How can a nanobody grip a patch of helices and loops where acidic, basic and neutral polar groups lie among a few hydrophobic side chains? That is the problem posed by this site on a DeoR/GlpR transcriptional regulator from Staphylococcus. All structures and outcomes here come from a predictive model, not from measurement, and real binding may differ.

The target, possibly one domain of the protein: MLLEKFNINKSFMSATGVDIQNGLSNSEMEENLIKQYITSKATETFILADHSKMGKFTLLTYCDLSDINKMFTDKIPPKDINDFCQKHNIAVYF

The starting nanobody: QVQLQESGGGLVQAGGSLRLSCTTSGFTFTNILLSWFRQAPGEEREFVGRIRVGNGKLRYADSVKGRFTISRDNAKNTFYLQMNSLKTEDTAVYYCAALPSGSKDEYWGQGTQVTVSS

Backbone model:
Amino acid sequence: MLLEKFNINKSFMSATGVDIQNGLSNSEMEENLIKQYITSKATETFILADHSKMGKFTLLTYCDLSDINKMFTDKIPPKDINDFCQKHNIAVYF
Amino acid sequence: QVQLQESGGGLVQAGGSLRLSCTTSGFTFTNILLSWFRQAPGEEREFVGRIRVGNGKLRYADSVKGRFTISRDNAKNTFYLQMNSLKTEDTAVYYCAALPSGSKDEYWGQGTQVTVSS
């Protein structure tokens, strides 16, 4: 596979949903599979998601929230998500 | 019944090495995040490092990168924290934890004391 030959250091991912239980999710299957592969290989994964995505999810999870290194958002996340990020060394920027 | 038990803590001189072990049992999930945390007196518990069972992906806190290494022995249901170049600020109770995929809360061990003398 061509992707197997790439050295992935940092990845920037968007999400349709950001959720503790259901992880990071998106709406399209082929995109989901690519995101699963990239997040499994990247040294660091950064998430870009505004407040409207917090606590939301689709059927298509691509990684656990605990696999994320940094989150870039527009507001402080809901308390449960913010506390989870702090505990798991996920830096949140808003 | 999920159980985690740490061992291998003790007193060690600064610059020395110590290996902690965490024996796990009672897990029925294969996609589990296995982590080490530590807590010094009067401080909040802090993340040290973790390994994702399944793909082997590792992550370390900046304060321990290059000095600490996590590994697993699948045959023994044990994962390890190898601590090298220890500093007095590494003194803490070290906890292992398991987080099943989709869970909000970890299963925790009882902790093992590591004391680094100058």

Residues are numbered sequentially along each chain, not by an antibody scheme. Every mutation is made in the binder, on the running best, which is initially the starting nanobody.

## Round 1: R50→Y

Can tyrosine replace this CDR2 arginine?

Prediction: R50→Y ranks far worse. R50 hydrogen-bonds to the backbone of target S66 and H88, whereas the mutant cannot be placed confidently. Tyrosine probably cannot mimic arginine's flexible reach and multiple donors.

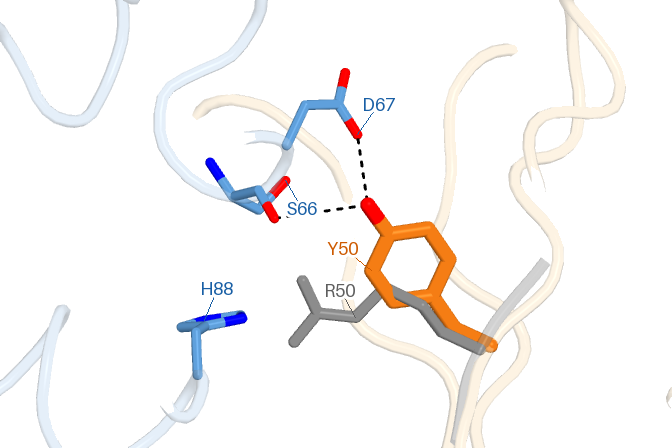
R50→Y beside target S66, D67 and H88, with the old side chain gray, the new one orange and target residues blue. In every panel, a dashed line is a polar contact in that particular model; the description keeps to bonds found in a majority of the models.

## Round 2: K57→L

What happens when a CDR2 lysine becomes hydrophobic?

Prediction: With K57→L, predicted binding is essentially unchanged. Hydrogen bonds to the backbone of target T39 and A42 give way to glancing contact with those residues and S40, suggesting that the bonds contribute little. K57 stays.

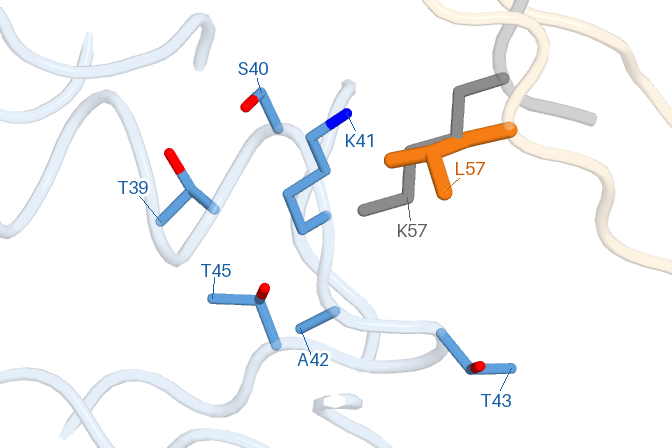
K57→L near target T39, S40 and A42.

## Round 3: R59→Q

How does a neutral amide compare with arginine here in CDR2?

Prediction: R59→Q ranks about the same and is not kept. R59 bonds to the backbone of target I68 and N89 and rests against N69 and N89. Glutamine instead hydrogen-bonds to target N69, while binder K57 gains packing against target T43, perhaps compensating.

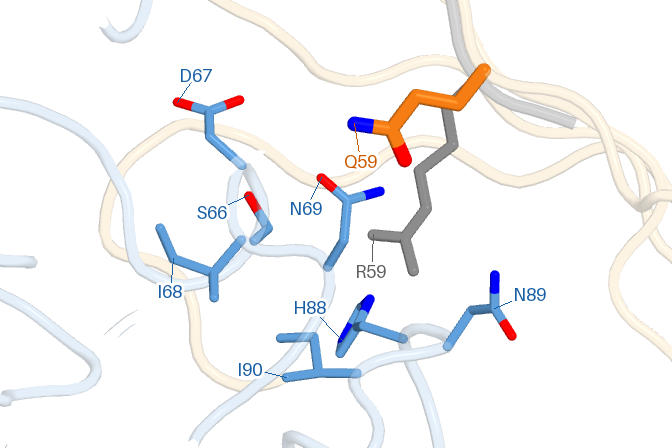
R59→Q with target I68, N69 and N89.

## Round 4: L99→R

What does a positive charge do at this CDR3 position?

Prediction: L99→R comes out level, so leucine remains. Arginine preserves packing against target F84, adding a hydrogen bond to the I20 backbone and a salt bridge to D64. However, binder S101 loses its bond to target D64, which may offset the gains.

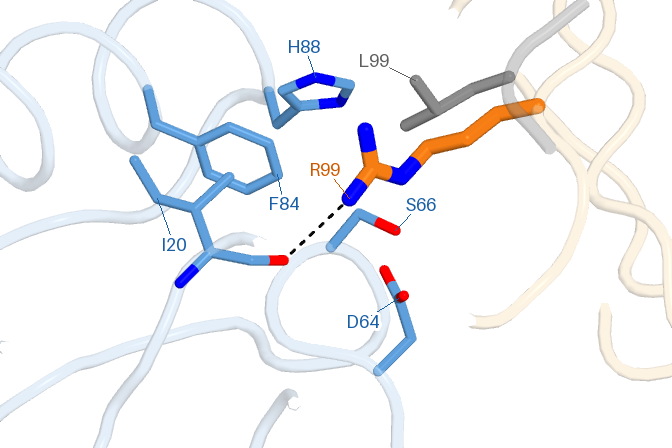
L99→R among target I20, D64 and F84.

## Round 5: R50→T

Does a small polar residue suit position 50?

Prediction: R50→T is far inferior by the score. No reliable pose emerges, and threonine is probably too short to reach the backbone of target S66 and H88.

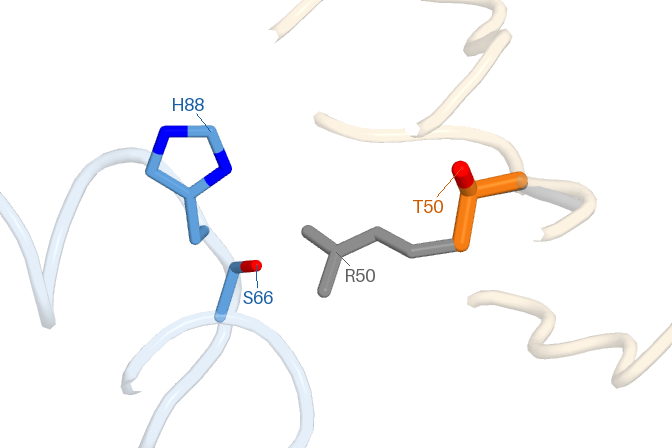
R50→T laid onto the earlier design's pose, beside target S66 and H88.

## Round 6: S101→H

What follows when a CDR3 hydroxyl becomes an imidazole ring?

Prediction: The modelled interaction gets weaker with S101→H. Serine hydrogen-bonds to target D64. Histidine may be too bulky for that geometry, though its placement is uncertain.

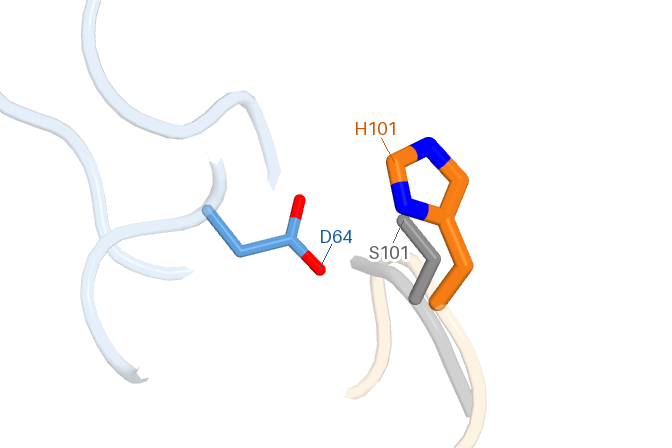
S101→H beside target D64.

## Round 7: E106→A

What is the effect of trimming this CDR3 glutamate?

Prediction: E106→A greatly reduces predicted binding. Glutamate packs against target K87, forms a salt bridge with it and hydrogen-bonds to H88. Alanine's methyl group can make neither polar contact, which may explain why the model finds no convincing pose.

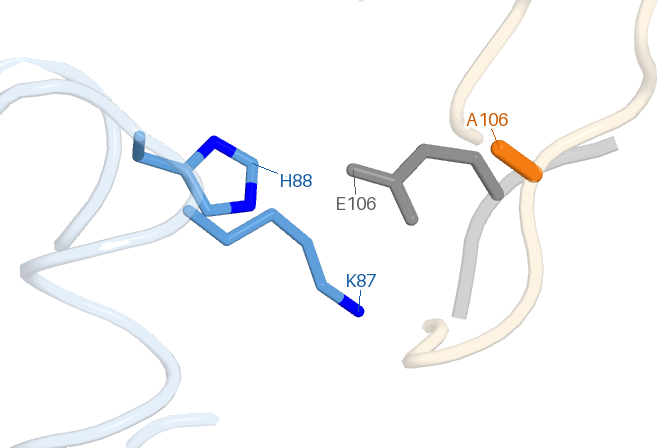
E106→A beside target K87 and H88.

## Round 8: R52→L

Can leucine serve at this CDR2 position?

Prediction: R52→L comes out far behind. Arginine forms salt bridges with target D64 and D67 and a hydrogen bond with S66. The mutant lacks a dependable pose, plausibly because leucine offers these acids no partner.

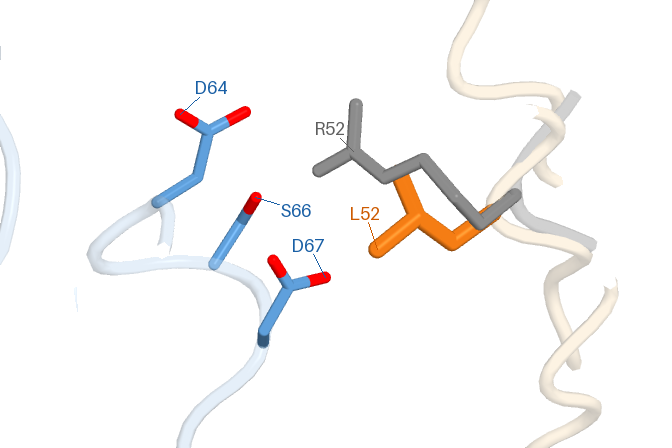
R52→L overlaid on the earlier design's pose, with target D64, S66 and D67.

## Round 9: S101→D

How does a compact acid fare in place of serine?

Prediction: S101→D ranks far worse. The complex becomes uncertain, but repulsion is a likely cause, since a carboxylate replaces the hydroxyl that bonds to target D64.

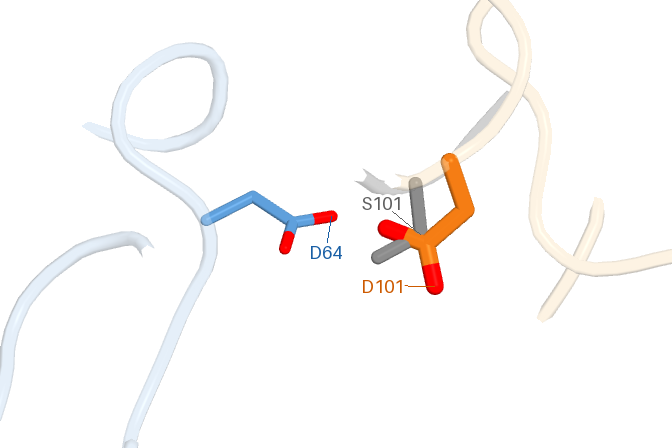
S101→D next to target D64.

## Round 10: L99→Y

Does an aromatic ring at position 99 make a difference?

Prediction: L99→Y roughly ties with the running best and is not retained. Packing shifts from target F84 to K87 and H88, apparently an even trade.

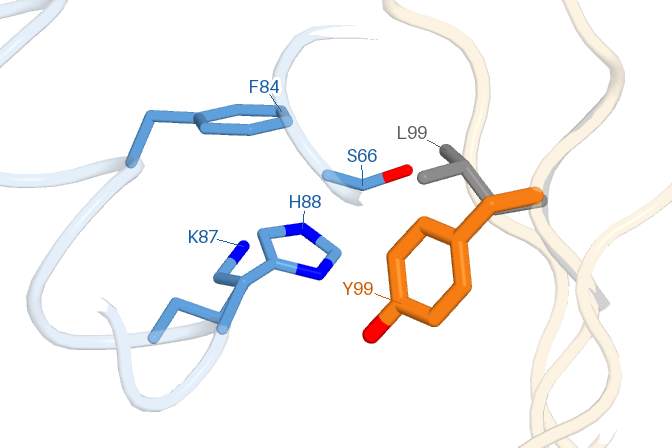
L99→Y with target F84, K87 and H88.

## Round 11: K57→M

What if position 57 is uncharged but still long and unbranched?

Prediction: K57→M is inferior by the score. Lysine's bonds to the backbone of target T39 and A42 give way to an unsettled pose. Leucine forfeits those bonds without penalty, so the contacts do not explain this result.

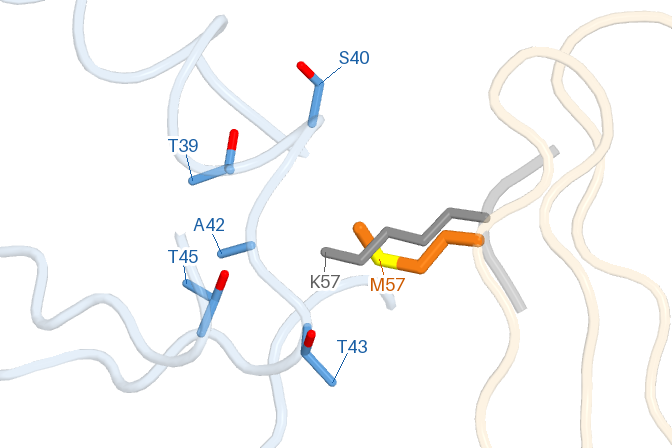
K57→M near target T39, S40 and A42.

## Round 12: R52→F

Can a flat ring stand in for arginine's flat guanidinium group?

Prediction: R52→F makes the modelled interaction much weaker. As with leucine, no trustworthy pose results. Target D64, S66 and D67 seem to call for charge and hydrogen bonding, which hydrophobic bulk cannot supply.

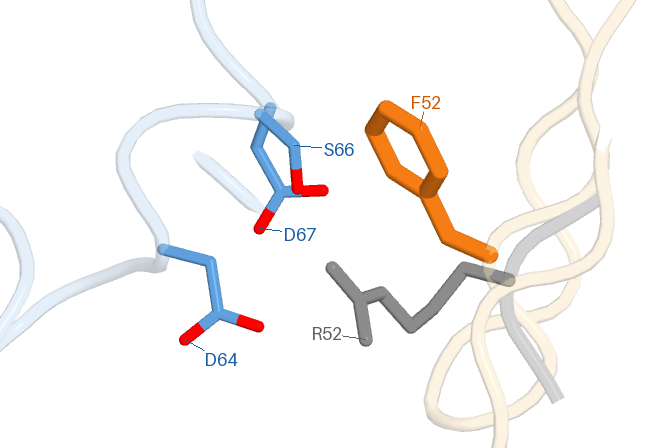
R52→F superimposed on the earlier design's pose, with target D64, S66 and D67.

## Round 13: G54→K

What comes of giving a CDR2 glycine a long, basic side chain?

Prediction: G54→K ranks better and joins the running best. Neither residue touches the target consistently, although binder R59 gains a hydrogen bond to the backbone of target H88. The benefit may be indirect, through loop shape or overall charge.

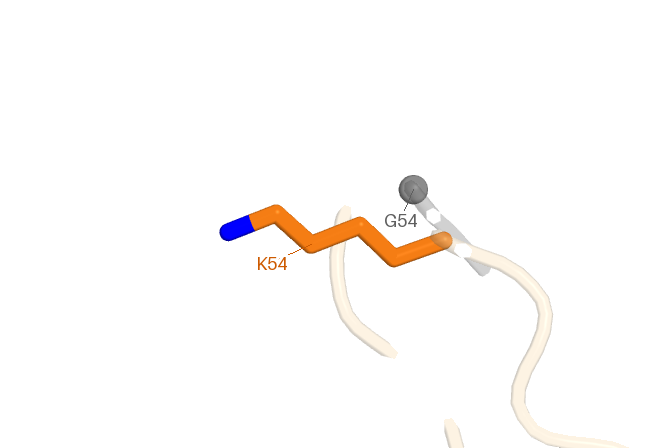
G54→K, with no target residue close enough to be drawn.

## Round 14: K57→E

With K54 in place, what does reversing the charge at position 57 do?

Prediction: K57→E improves predicted binding and is carried forward. Its own contacts do not explain why: it gives up the backbone bonds to target T39 and A42 and sits near the like-charged D67. Adjustments elsewhere may outweigh this. Binder L33 now packs against target H88, binder R52 bonds to the target S66 backbone, and binder S101 switches from target D64 to S66.

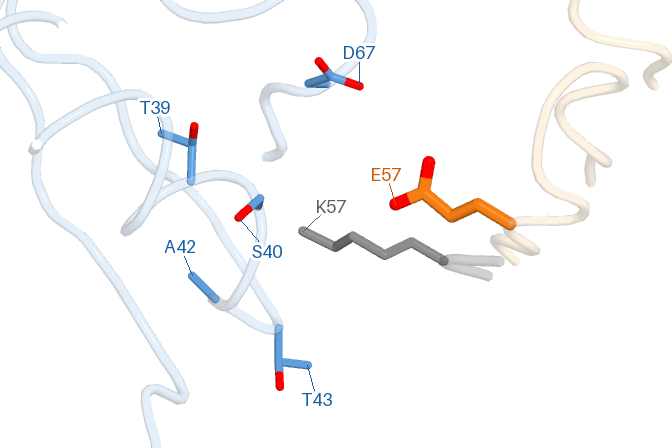
K57→E with target T39, A42 and D67.

## Round 15: G102→M

How does methionine compare with glycine in CDR3?

Prediction: G102→M comes out ahead, giving a new running best. Glycine only grazes target I20 and Q21, and methionine just brushes these and D64. Binder S101 regains its bond to target D64, so the mutation may help by positioning the loop.

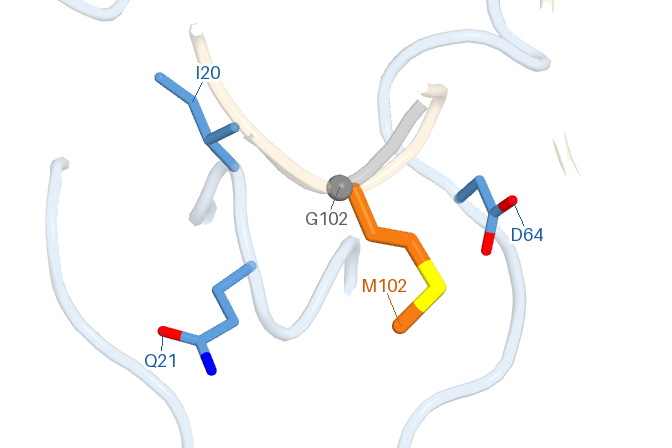
G102→M near target I20, Q21 and D64.

## Round 16: L99→E

Does an acid suit position 99?

Prediction: L99→E ranks far worse. Leucine by now packs against target K87 and H88. Glutamate keeps the K87 packing and adds a salt bridge there and a hydrogen bond to H88. Binder M102 also gains packing against target N22 and G23, and binder R59 trades a backbone bond with target N89 for one with D67. But binder N31 loses a hydrogen bond to target D64, and binder L33 leaves target H88. These losses, and the cost of stripping water from a charge, may outweigh the new contacts.

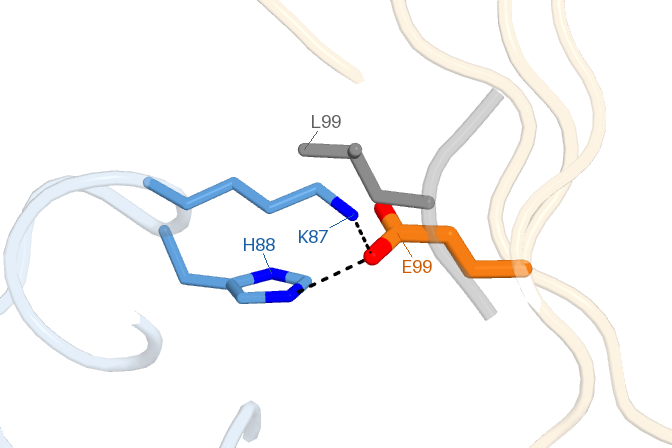
L99→E beside target K87 and H88.

## Round 17: R59→D

What happens when position 59 turns short and negative?

Prediction: Predicted binding falls sharply with R59→D. Arginine now bonds to the backbone of target I68, H88 and N89, while the mutant cannot be positioned reliably. Aspartate's side chain cannot donate to backbone carbonyls, a probable handicap.

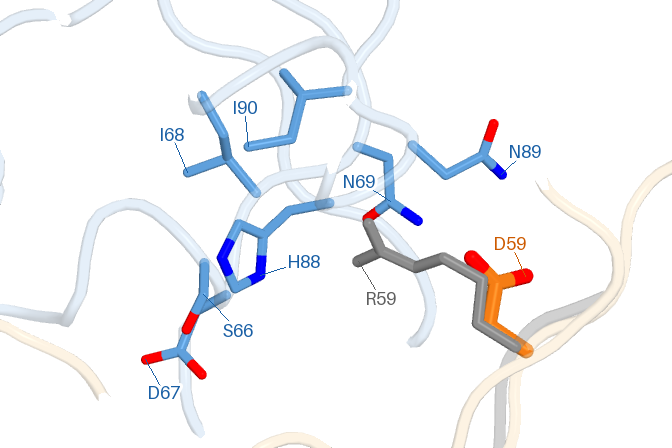
R59→D laid onto the earlier design's pose, with target I68, H88 and N89.

## Round 18: R59→M

Can a long, nonpolar side chain serve there?

Prediction: R59→M finishes far behind the running best. Methionine still packs against target N89 but loses the backbone bonds and the N69 contact, and binder L99 slips off target H88. Glutamine's tie suggests that hydrogen bonding matters here, although that result comes from the starting design.

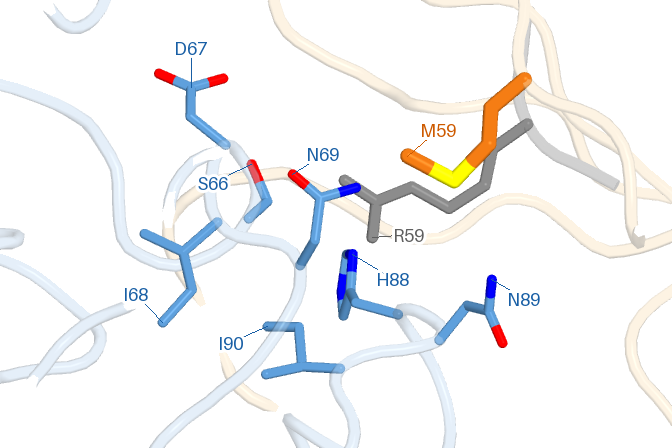
R59→M among target I68, N69, H88 and N89.

## Round 19: L99→N

What about a polar residue close to leucine in size?

Prediction: L99→N is far inferior by the score. Asparagine packs against target H88 but no longer K87. Binder R50 gains a salt bridge to target D67, and binder M102 meets target N22 and G23. Yet binder N31, L33 and R59 lose the same contacts as with L99→E, suggesting that a small polar group here unsettles the wider interface.

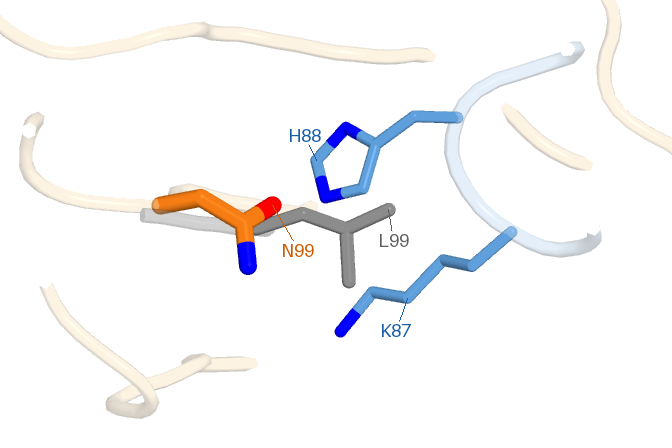
L99→N beside target K87 and H88.

## What this target wants

The overall best carries G54→K, K57→E and G102→M. It ranks far better than the start, and its interface is predicted with confidence.

Its sequence: QVQLQESGGGLVQAGGSLRLSCTTSGFTFTNILLSWFRQAPGEEREFVGRIRVKNGELRYADSVKGRFTISRDNAKNTFYLQMNSLKTEDTAVYYCAALPSMSKDEYWGQGTQVTVSS

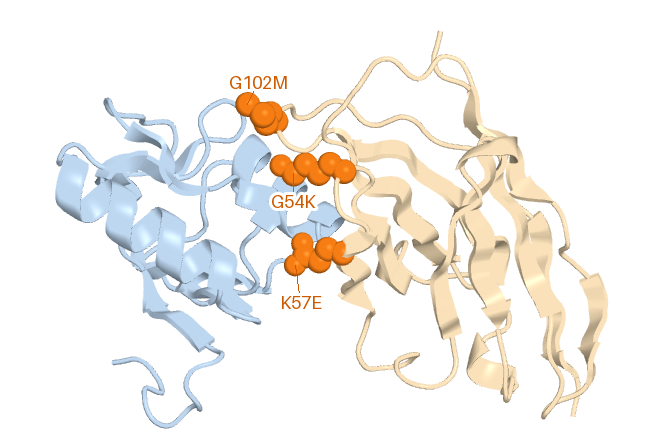
The final complex, with the target pale blue, the binder pale orange and side chains that differ from the start as orange spheres.

The predictions favor an interface carried by CDR2 arginines: R50 bonding to the target backbone at S66, R52 pairing with target D67 and S66, and R59 bonding to the backbone of target I68, H88 and N89. In CDR3, they favor a small hydroxyl at 101 for target D64 and S66, and an acid at 106 for target K87. Binder position 99 appears to need substantial packing surface, as leucine provides and, in the starting design, arginine or tyrosine. Around these, binder N31 bonds to target D64, while binder L33, F37, F47 and W108 pack along target K87 to N89.

The model also prefers binder K54, E57 and M102, apparently for indirect reasons. It disfavors tyrosine or threonine at 50, hydrophobic residues at 52, methionine at 57 or 59, alanine at 106, histidine at 101, asparagine at 99, and acids at 59, 99 or 101, even where an acid gains a salt bridge.